A proline on a loop of the quinone reductase ChrR, also called chromate reductase, lay in the midst of the site covered by this 70-residue minibinder, with hydrophobic side chains close by and basic ones farther out. All structures and binding effects described here were inferred by computation, and none was measured.

Target sequence: MYTILVASLNENMKLAKLIQNHLESMNIQSEIINLVDLNIPLYDSFKETNDGIPSKILELSNTMKNATGYIIVAPEYNFSIPPVLTNVIAWLSRSGENFRELFALKYVQLATHSGITGNDVCNAMRTQFSKLGAIVAPREILTTYDKHIEEGSLQRILTQFINISQK

Starting binder: SSGLSKEALLAKSAELRKRLEKKGFFMSPEEIKQFNEFLQRLYKNFADDPDFIHAILSDFVNNAGDSSNV

Modelled complex:
């Protein structure tokens, strides 16, 4: 089971569904979780102390613990990672025994649909997950309004990700 | 032939883990087992693509775990 985390509602949700369809054709199970739809409150230490970890973050944490790998599908907002993704990562890092529990030695595939380029968000996400100890696939699934991904390329990238992550 | 011998695999693991430990990334015994299984799959499945192996291991070892407390 692979967990597909989606950080926006429109084009990146379409890309996530395309990725899931390709995985399904390979007999690979996946679950799409849209982070915007979780409506997670903005993390701060006062909320953590007073309110505890949101129940939807605990559910997401359990899903991720049981996943073979993660596929992150996010747009580029201001050359960087969307706030909804950074916020969820902040909460997830507080939900376990240590800050890297959900990420250390986990397999991550990066994907984006971005307006003009997606290189900056892909670089930022690579740094974020690698610093948390994740094993990040070398190729990104990078699309824009003017640059669609060829089905053969998508299949190759996903096959490589499965071959590093599936036992 | 596919992959590394067990002896070469364990030596590679020890080398990479020593570099990671210098950066503050320490693995539990269970994490070491998982990492060795990953290395076995990587060298077996990408035996004909050494650039792929280099890219994924370089990215991981160079960026993982910074234990700076300052």
């Amino acid at each position: 089971m692979y967990t597909i985390l989606v950080a926006s509602l429109n084009e990146n949700m379409k890309l996530a569904k395309l990725i899931q369809n390709h995985l399904e054709s390979m007999n690979i199970q996946s679950e799409i979780i849209n982070l915007v739809d979780l409506n997670i409150p903005l993390y701060d230490s006062f909320k953590e102390t007073n309110d505890g970890i949101p129940s939807k973050i605990l559910e997401l944490s359990n899903t991720m613990k049981n996943a073979t790998g993660y596929i992150i599908v996010a747009p580029e907002y201001n050359f960087s990672i969307p706030p909804v993704l950074t916020n969820v990562i902040a909460w997830l890092s507080r939900s376990g025994e240590n800050f890297r529990e959900l990420f250390a030695l986990k397999y991550v595939q990066l994907a984006t649909h971005s307006g003009i380029t997606g290189n900056d968000v892909c670089n930022a996400m690579r740094t974020q997950f690698s610093k948390l100890g994740a094993i990040v696939a070398p190729r990104e699934i990078l699309t824009t309004y003017d640059k669609h991904i060829e089905e053969g390329s998508l299949q190759r990238i996903l096959t490589q990700f499965i071959n590093i992550s599936q036992k | 032939s596919s992959g590394l011998s067990k002896e070469a695999l364990l030596a590679k693991s020890a080398e990479l883990r020593k570099r990671l430990e210098k950066k503050g990334f320490f693995m539990s015994p269970e994490e070491i087992k998982q990492f060795n299984e990953f290395l076995q799959r990587l060298y077996k499945n990408f035996a004909d693509d050494p650039d792929f192996i280099h890219a994924i291991l370089s990215d991981f070892v160079n960026n993982a775990g910074d234990s700076s407390n300052v």

That proline, P138, met F52, A55 and I56 from the binder's third helix. Farther along this helix, D59 paired with target R126, and F60 covered target L105 and G133 to I135. From the second helix, F38 rested against target Y107 and I135, and F46 against target Q160, N163 and I164. Throughout, residues numbered up to 70 are the binder's, and those from 99 upward are the target's.

## Design 1: positions 30 and 67

E30->S with S67->L was predicted to be beneficial, and both mutations entered the running best. Position 30 made no lasting target contact in either form. In the binder's tail, however, L67 settled against target L132 where serine had found no partner, and V70 reached target F99. Hydrophobic anchoring of the tail seemed the likelier cause, though neither mutation was tested alone.

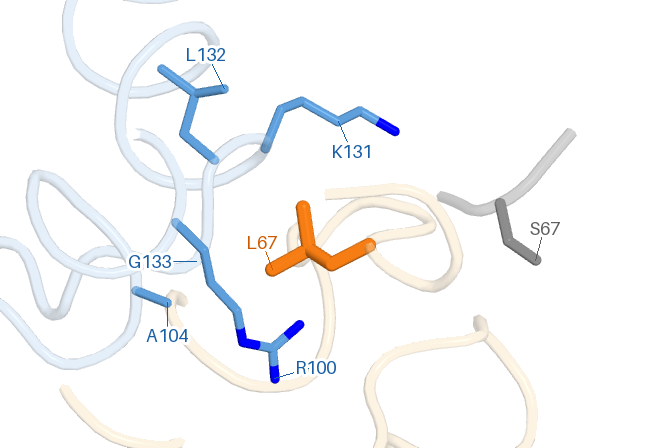
S67->L near target K131, L132 and G133, with the old binder laid onto the new pose, the old side chain gray, the new orange and target residues blue. In every panel, a dashed line is a polar contact in that particular model; the text goes by what most predictions agree on, which may be fewer bonds.

## Design 2: positions 59 and 67

Combining D59->Q with the reversion L67->S weakened the modelled interaction, so neither was kept. Glutamine still hydrogen-bonded to target R126 and S130 but lacked the charge for aspartate's salt bridge, while serine let go of target L132. Either loss could have been responsible.

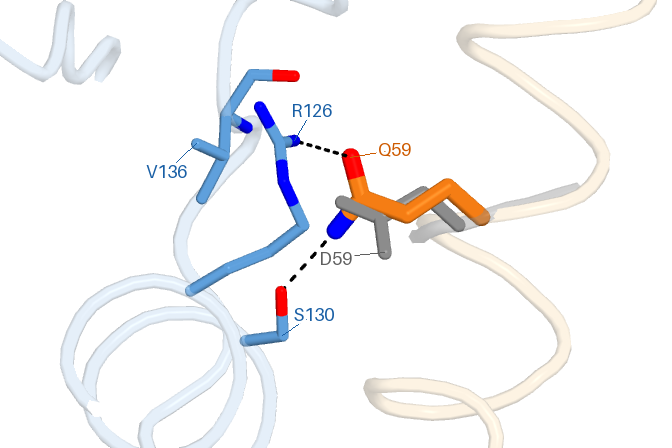
D59->Q beside target R126, S130 and V136.

## Design 3: positions 52 and 65

The design with F52->N and G65->L ranked far worse than the running best. The ring of F52 had spanned target P138, Q160 and I164, whereas the small, polar asparagine only grazed the first two. L65 preserved glycine's backbone hydrogen bond to target K131 and also leaned against that residue. Uncovering the hydrophobic patch was a plausible cost, but replacing the flexible loop glycine may also have hurt.

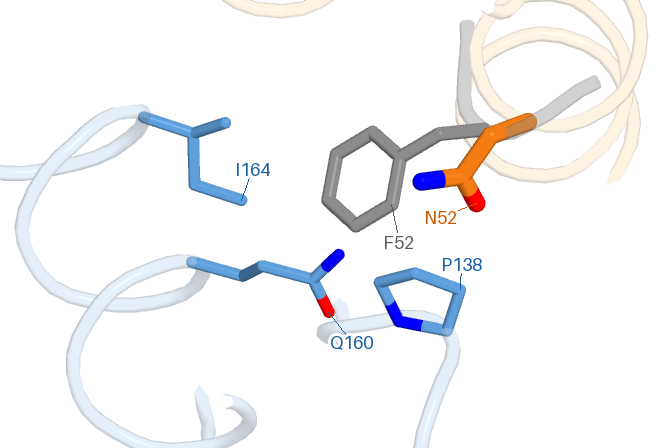
F52->N facing target P138, Q160 and I164.

## Design 4: positions 42, 56 and 64

With L42->F, I56->V and A64->L, the binder was predicted to bind far more weakly. Valine, a carbon shorter than isoleucine, held target P138 but no longer reached I135 or I164. F42 gained packing against target I164 and L64 against R100, yet that arginine lost its contacts with binder F25, F26 and E31. The added bulk apparently did not repay these losses.

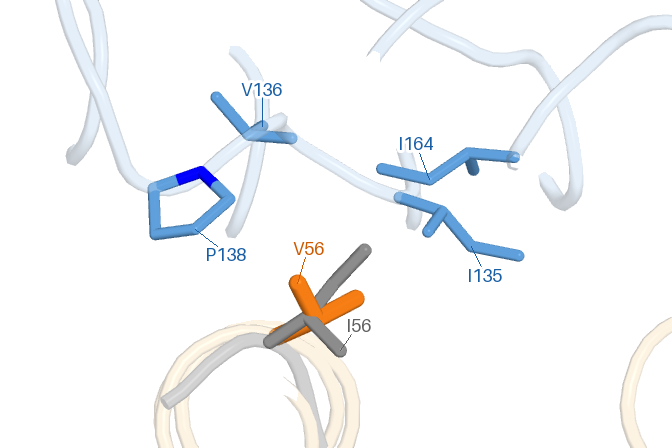
I56->V among target I135, V136, P138 and I164.

## Design 5: positions 31 and 55

E31->R and A55->L together were predicted to be deleterious. R31 stayed against target L105, but a positive charge now replaced the acid that had paired with target R100, and binder F25 and F26 lost R100 as well. L55 simply touched target P138, as alanine had. Charge reversal was the more obvious suspect.

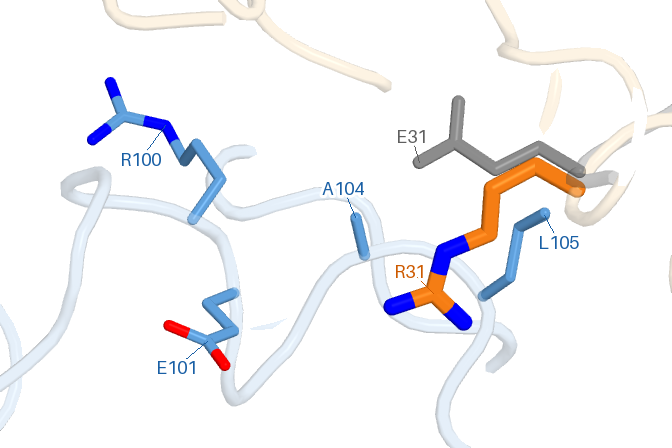
E31->R near target R100, E101, A104 and L105.

## Design 6: positions 52, 64 and 69

F52->Y, A64->V and N69->H were predicted to be neutral as a set and were not carried forward. Tyrosine covered target P138, Q160 and I164 just as phenylalanine had, suggesting room for the hydroxyl. Position 64 still only brushed the target, and position 69 remained free of it.

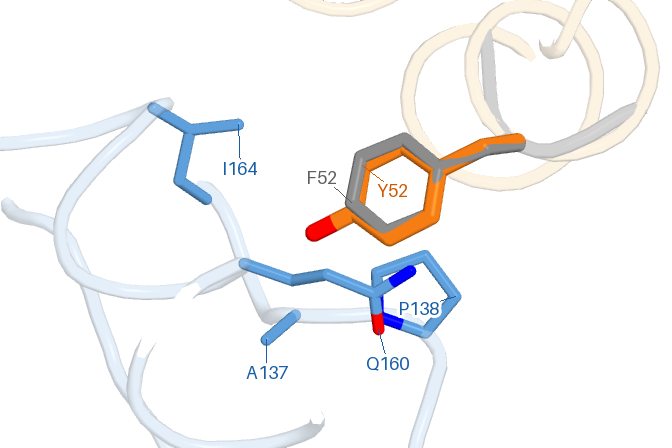
F52->Y against target P138, Q160 and I164.

## Design 7: positions 46, 56 and 64

After F46->Y, I56->F and A64->D, the modelled interaction became much weaker. Y46 lost target N163, and D64 hardly reached target K131. F56 kept the isoleucine's partners and added target A137, but binder F52 slipped off I164 and D59 lost its hydrogen bond to S130. A ring at 56 may have been too bulky to let its helical neighbours sit properly.

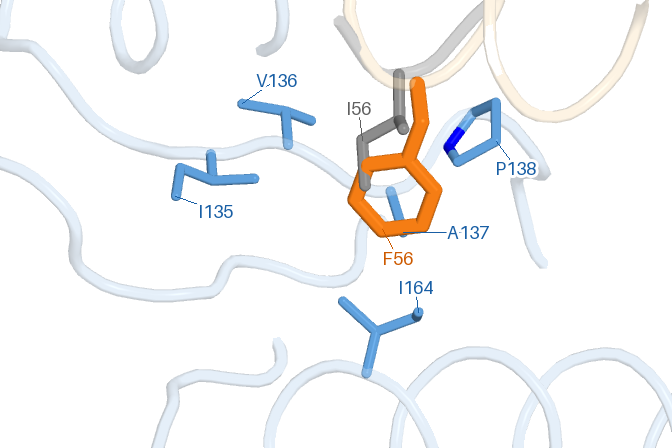
I56->F beside target I135, A137, P138 and I164.

## Design 8: positions 46, 56 and 59

F46->K, I56->K and D59->P gave a design that ranked far worse. It could not be placed reliably on the target, so its contacts were unknown. Chemically, lysines replaced hydrophobic side chains that had faced target I164, while proline removed the partner of target R126 and may have distorted the third helix.

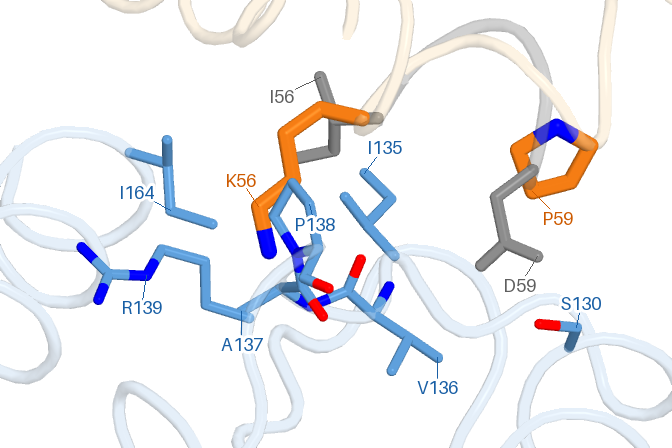
I56->K and D59->P near target S130, I135, P138 and I164, with the variant laid onto the earlier design's pose.

## Design 9: positions 25, 38 and 65

The combination of F25->K, F38->L and G65->E was predicted to be strongly deleterious. No trustworthy binding mode emerged, leaving only the old contacts as a guide. Lysine may have been repelled by target R100, where F25 had rested, and leucine probably covered target Y107 and I135 less fully than a ring. Glutamate may have constrained the loop beside target K131.

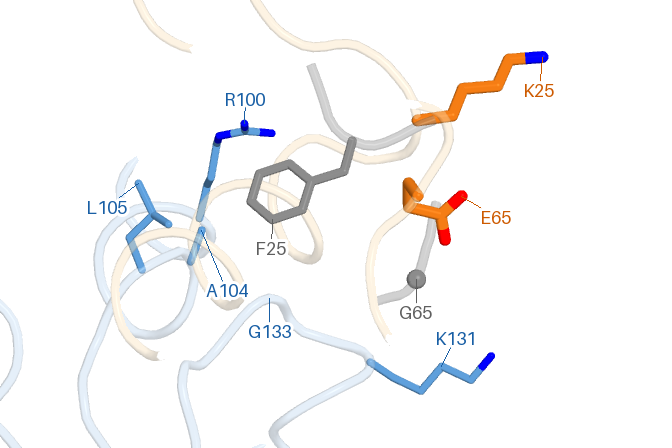
F25->K and G65->E overlaid on the earlier design's pose, near target R100, L105 and K131.

## Design 10: positions 45, 63 and 65

A binder carrying N45->Q, N63->Q and G65->L was predicted to bind much more weakly. Q45 touched target N163 without asparagine's hydrogen bond to its backbone. Q63 found a hydrogen bond to target T127, but L65 came away from K131, and target R100 lost binder F26 and E31. The forfeited polar contacts seemingly outweighed the new one.

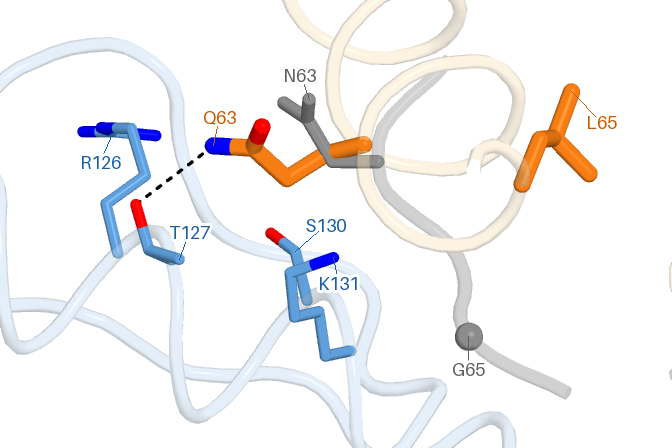
N63->Q and G65->L by target R126, T127, S130 and K131.

## Design 11: positions 52, 59 and 64

F52->W, D59->Q and A64->Q left the ranking about the same, and the running best stood. Tryptophan retained the aromatic packing and hydrogen-bonded to target Q160, while Q64 bonded to the backbone of target S130. Q59 traded the salt bridge with target R126 for a hydrogen bond. Either the gains offset that trade, or the charge mattered little.

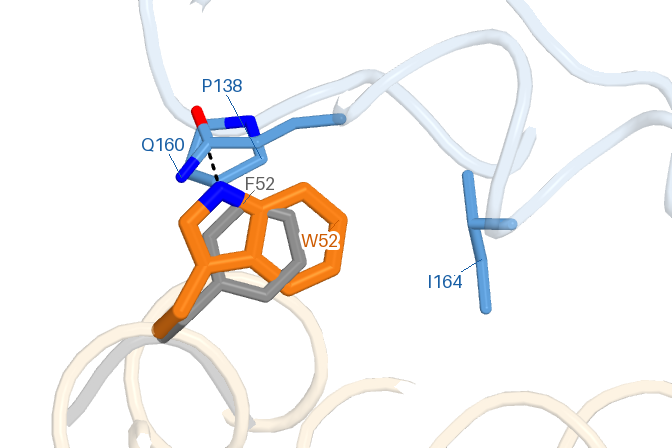
F52->W against target P138, Q160 and I164.

## Design 12: positions 41, 45 and 70

With R41->T, N45->K and V70->I, the binder was predicted to bind more tightly, and all three mutations joined the running best. T41 gave up arginine's hydrogen bonds to target Y107 and I164 and instead packed against I164, as binder F38 and L42 now did, while F52 and I56 left it. K45 reached the backbone of target N163 and Q166, at a helix end where exposed carbonyls generally suit a positive charge. I70 stayed on target F99. The second helix appeared better seated, though no single mutation could be credited.

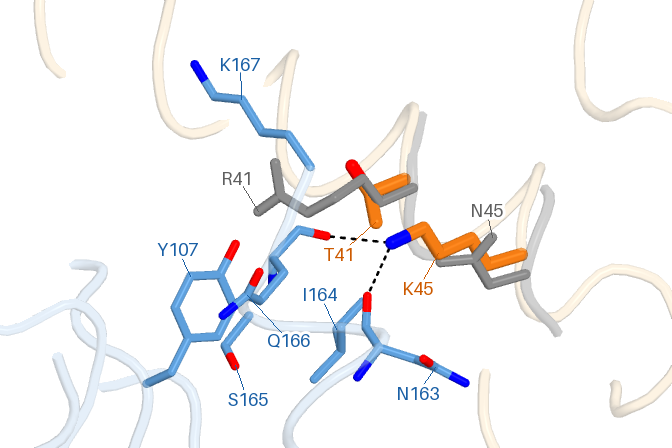
R41->T and N45->K around target Y107, N163, I164 and Q166.

## Design 13: positions 46, 67 and 70

F46->I, L67->V and I70->V ranked far worse than the new running best. I46 kept target I164 but lost Q160 and N163, and binder F38 and L42 withdrew from I164. In the tail, the valines made no lasting contact, releasing target F99, R100 and L132. Shorter side chains seemed to have loosened both regions at once.

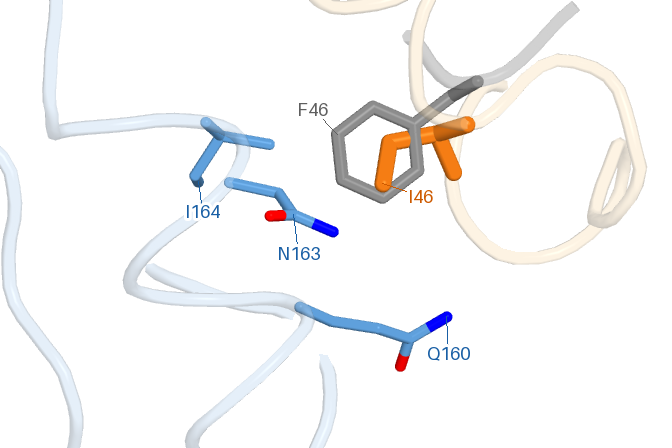
F46->I facing target Q160, N163 and I164.

## Design 14: positions 31, 46 and 59

The modelled interaction got far weaker with E31->D, F46->T and D59->W. D31 preserved both the salt bridge to target R100 and the contact with L105, making it the least likely culprit. T46 scarcely reached target I164, abandoning most of the ring's footprint. W59 lay against target R126 but had neither the salt bridge nor the hydrogen bond to S130.

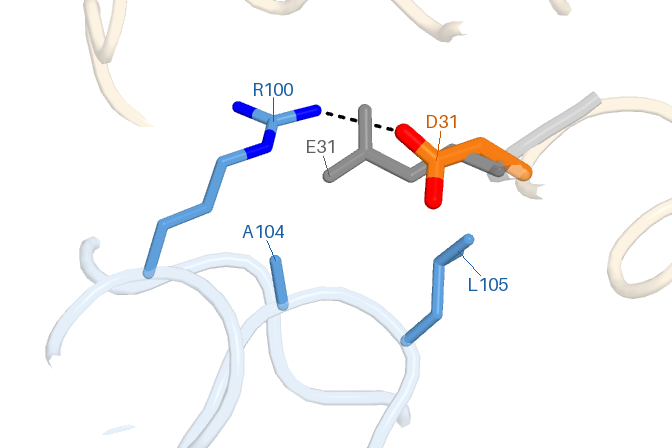
E31->D near target R100, A104 and L105.

## Design 15: positions 26 and 45

F26->N with K45->I was predicted to be neutral and was not retained. Position 26 bonded to target R100 through its backbone, which asparagine could do equally well. I45 still touched target N163 but lost lysine's hydrogen bonds, suggesting that these were dispensable.

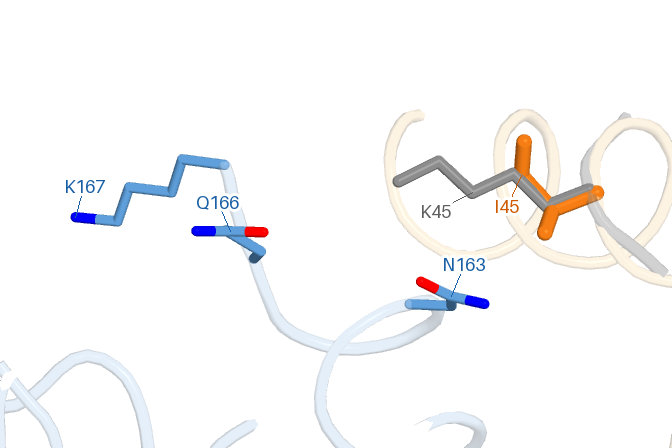
K45->I beside target N163, Q166 and K167.

## Design 16: positions 26, 46 and 52

F26->R, F46->L and F52->Y made little difference to the modelled interaction, leaving the running best in place. R26 kept the backbone bond to target R100, and Y52 added a contact with target R139. L46 lost target N163 but still spanned Q160 and I164, which the beta-branched isoleucine and threonine had not. That reach may explain why leucine was tolerated.

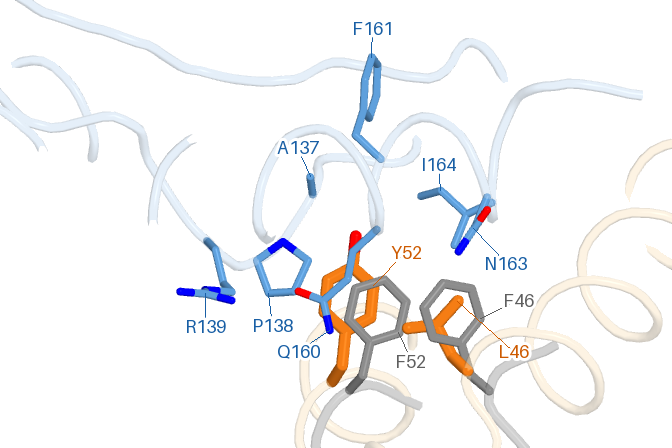
F52->Y and F46->L among target P138, R139, Q160 and I164.

## Design 17: positions 31 and 60

Pairing E31->K with F60->D was predicted to be severely deleterious, and no dependable pose was found. Lysine presumably faced a like charge at target R100. Aspartate replaced the ring that had covered target L105 and G133 to I135, a largely nonpolar surface where burying a charge would be costly.

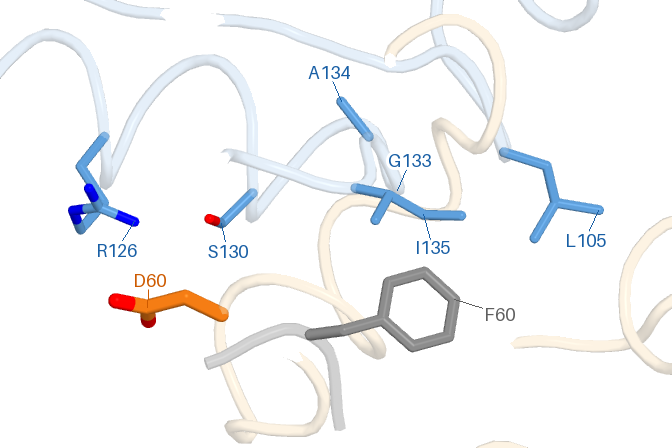
F60->D near target L105, G133, A134 and I135, with the variant laid onto the earlier design's pose.

## What the predictions favored

The overall best was design 12, which carried E30->S, R41->T, N45->K, S67->L and V70->I and ranked far better than the start, with a confidently predicted interface.

Final binder: SSGLSKEALLAKSAELRKRLEKKGFFMSPSEIKQFNEFLQTLYKKFADDPDFIHAILSDFVNNAGDLSNI

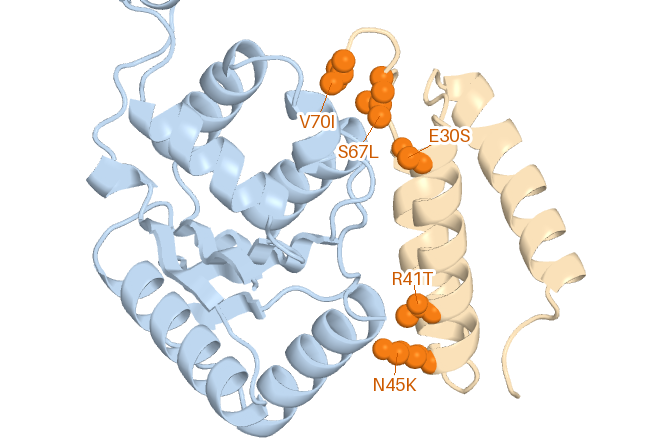
The whole final complex, with the target pale blue, the binder pale orange and side chains that differ from the start as orange spheres.

The predictions favored a hydrophobic binder face, built from F38, F46, F52, I56 and F60, over target L105, Y107, I135, P138 and I164. Position 52 accepted phenylalanine, tyrosine or tryptophan, 46 did best with phenylalanine or leucine, and 56 with isoleucine. Rings at 38 and 60 looked worth keeping. The gains came with threonine at 41 facing target I164, and with a tail whose L67 and I70 reached target L132 and F99.

Around that core, the models preferred an acid at binder position 31 for target R100, aspartate or possibly glutamine at 59 for target R126, and glycine at 65 beside target K131. Binder position 26 was permissive, and 45 took lysine or isoleucine. The things to avoid were charged or small polar residues in the hydrophobic face, a positive charge at 31, proline in the third helix and shorter tail anchors. Because mutations always came in groups, each of these preferences remained an inference.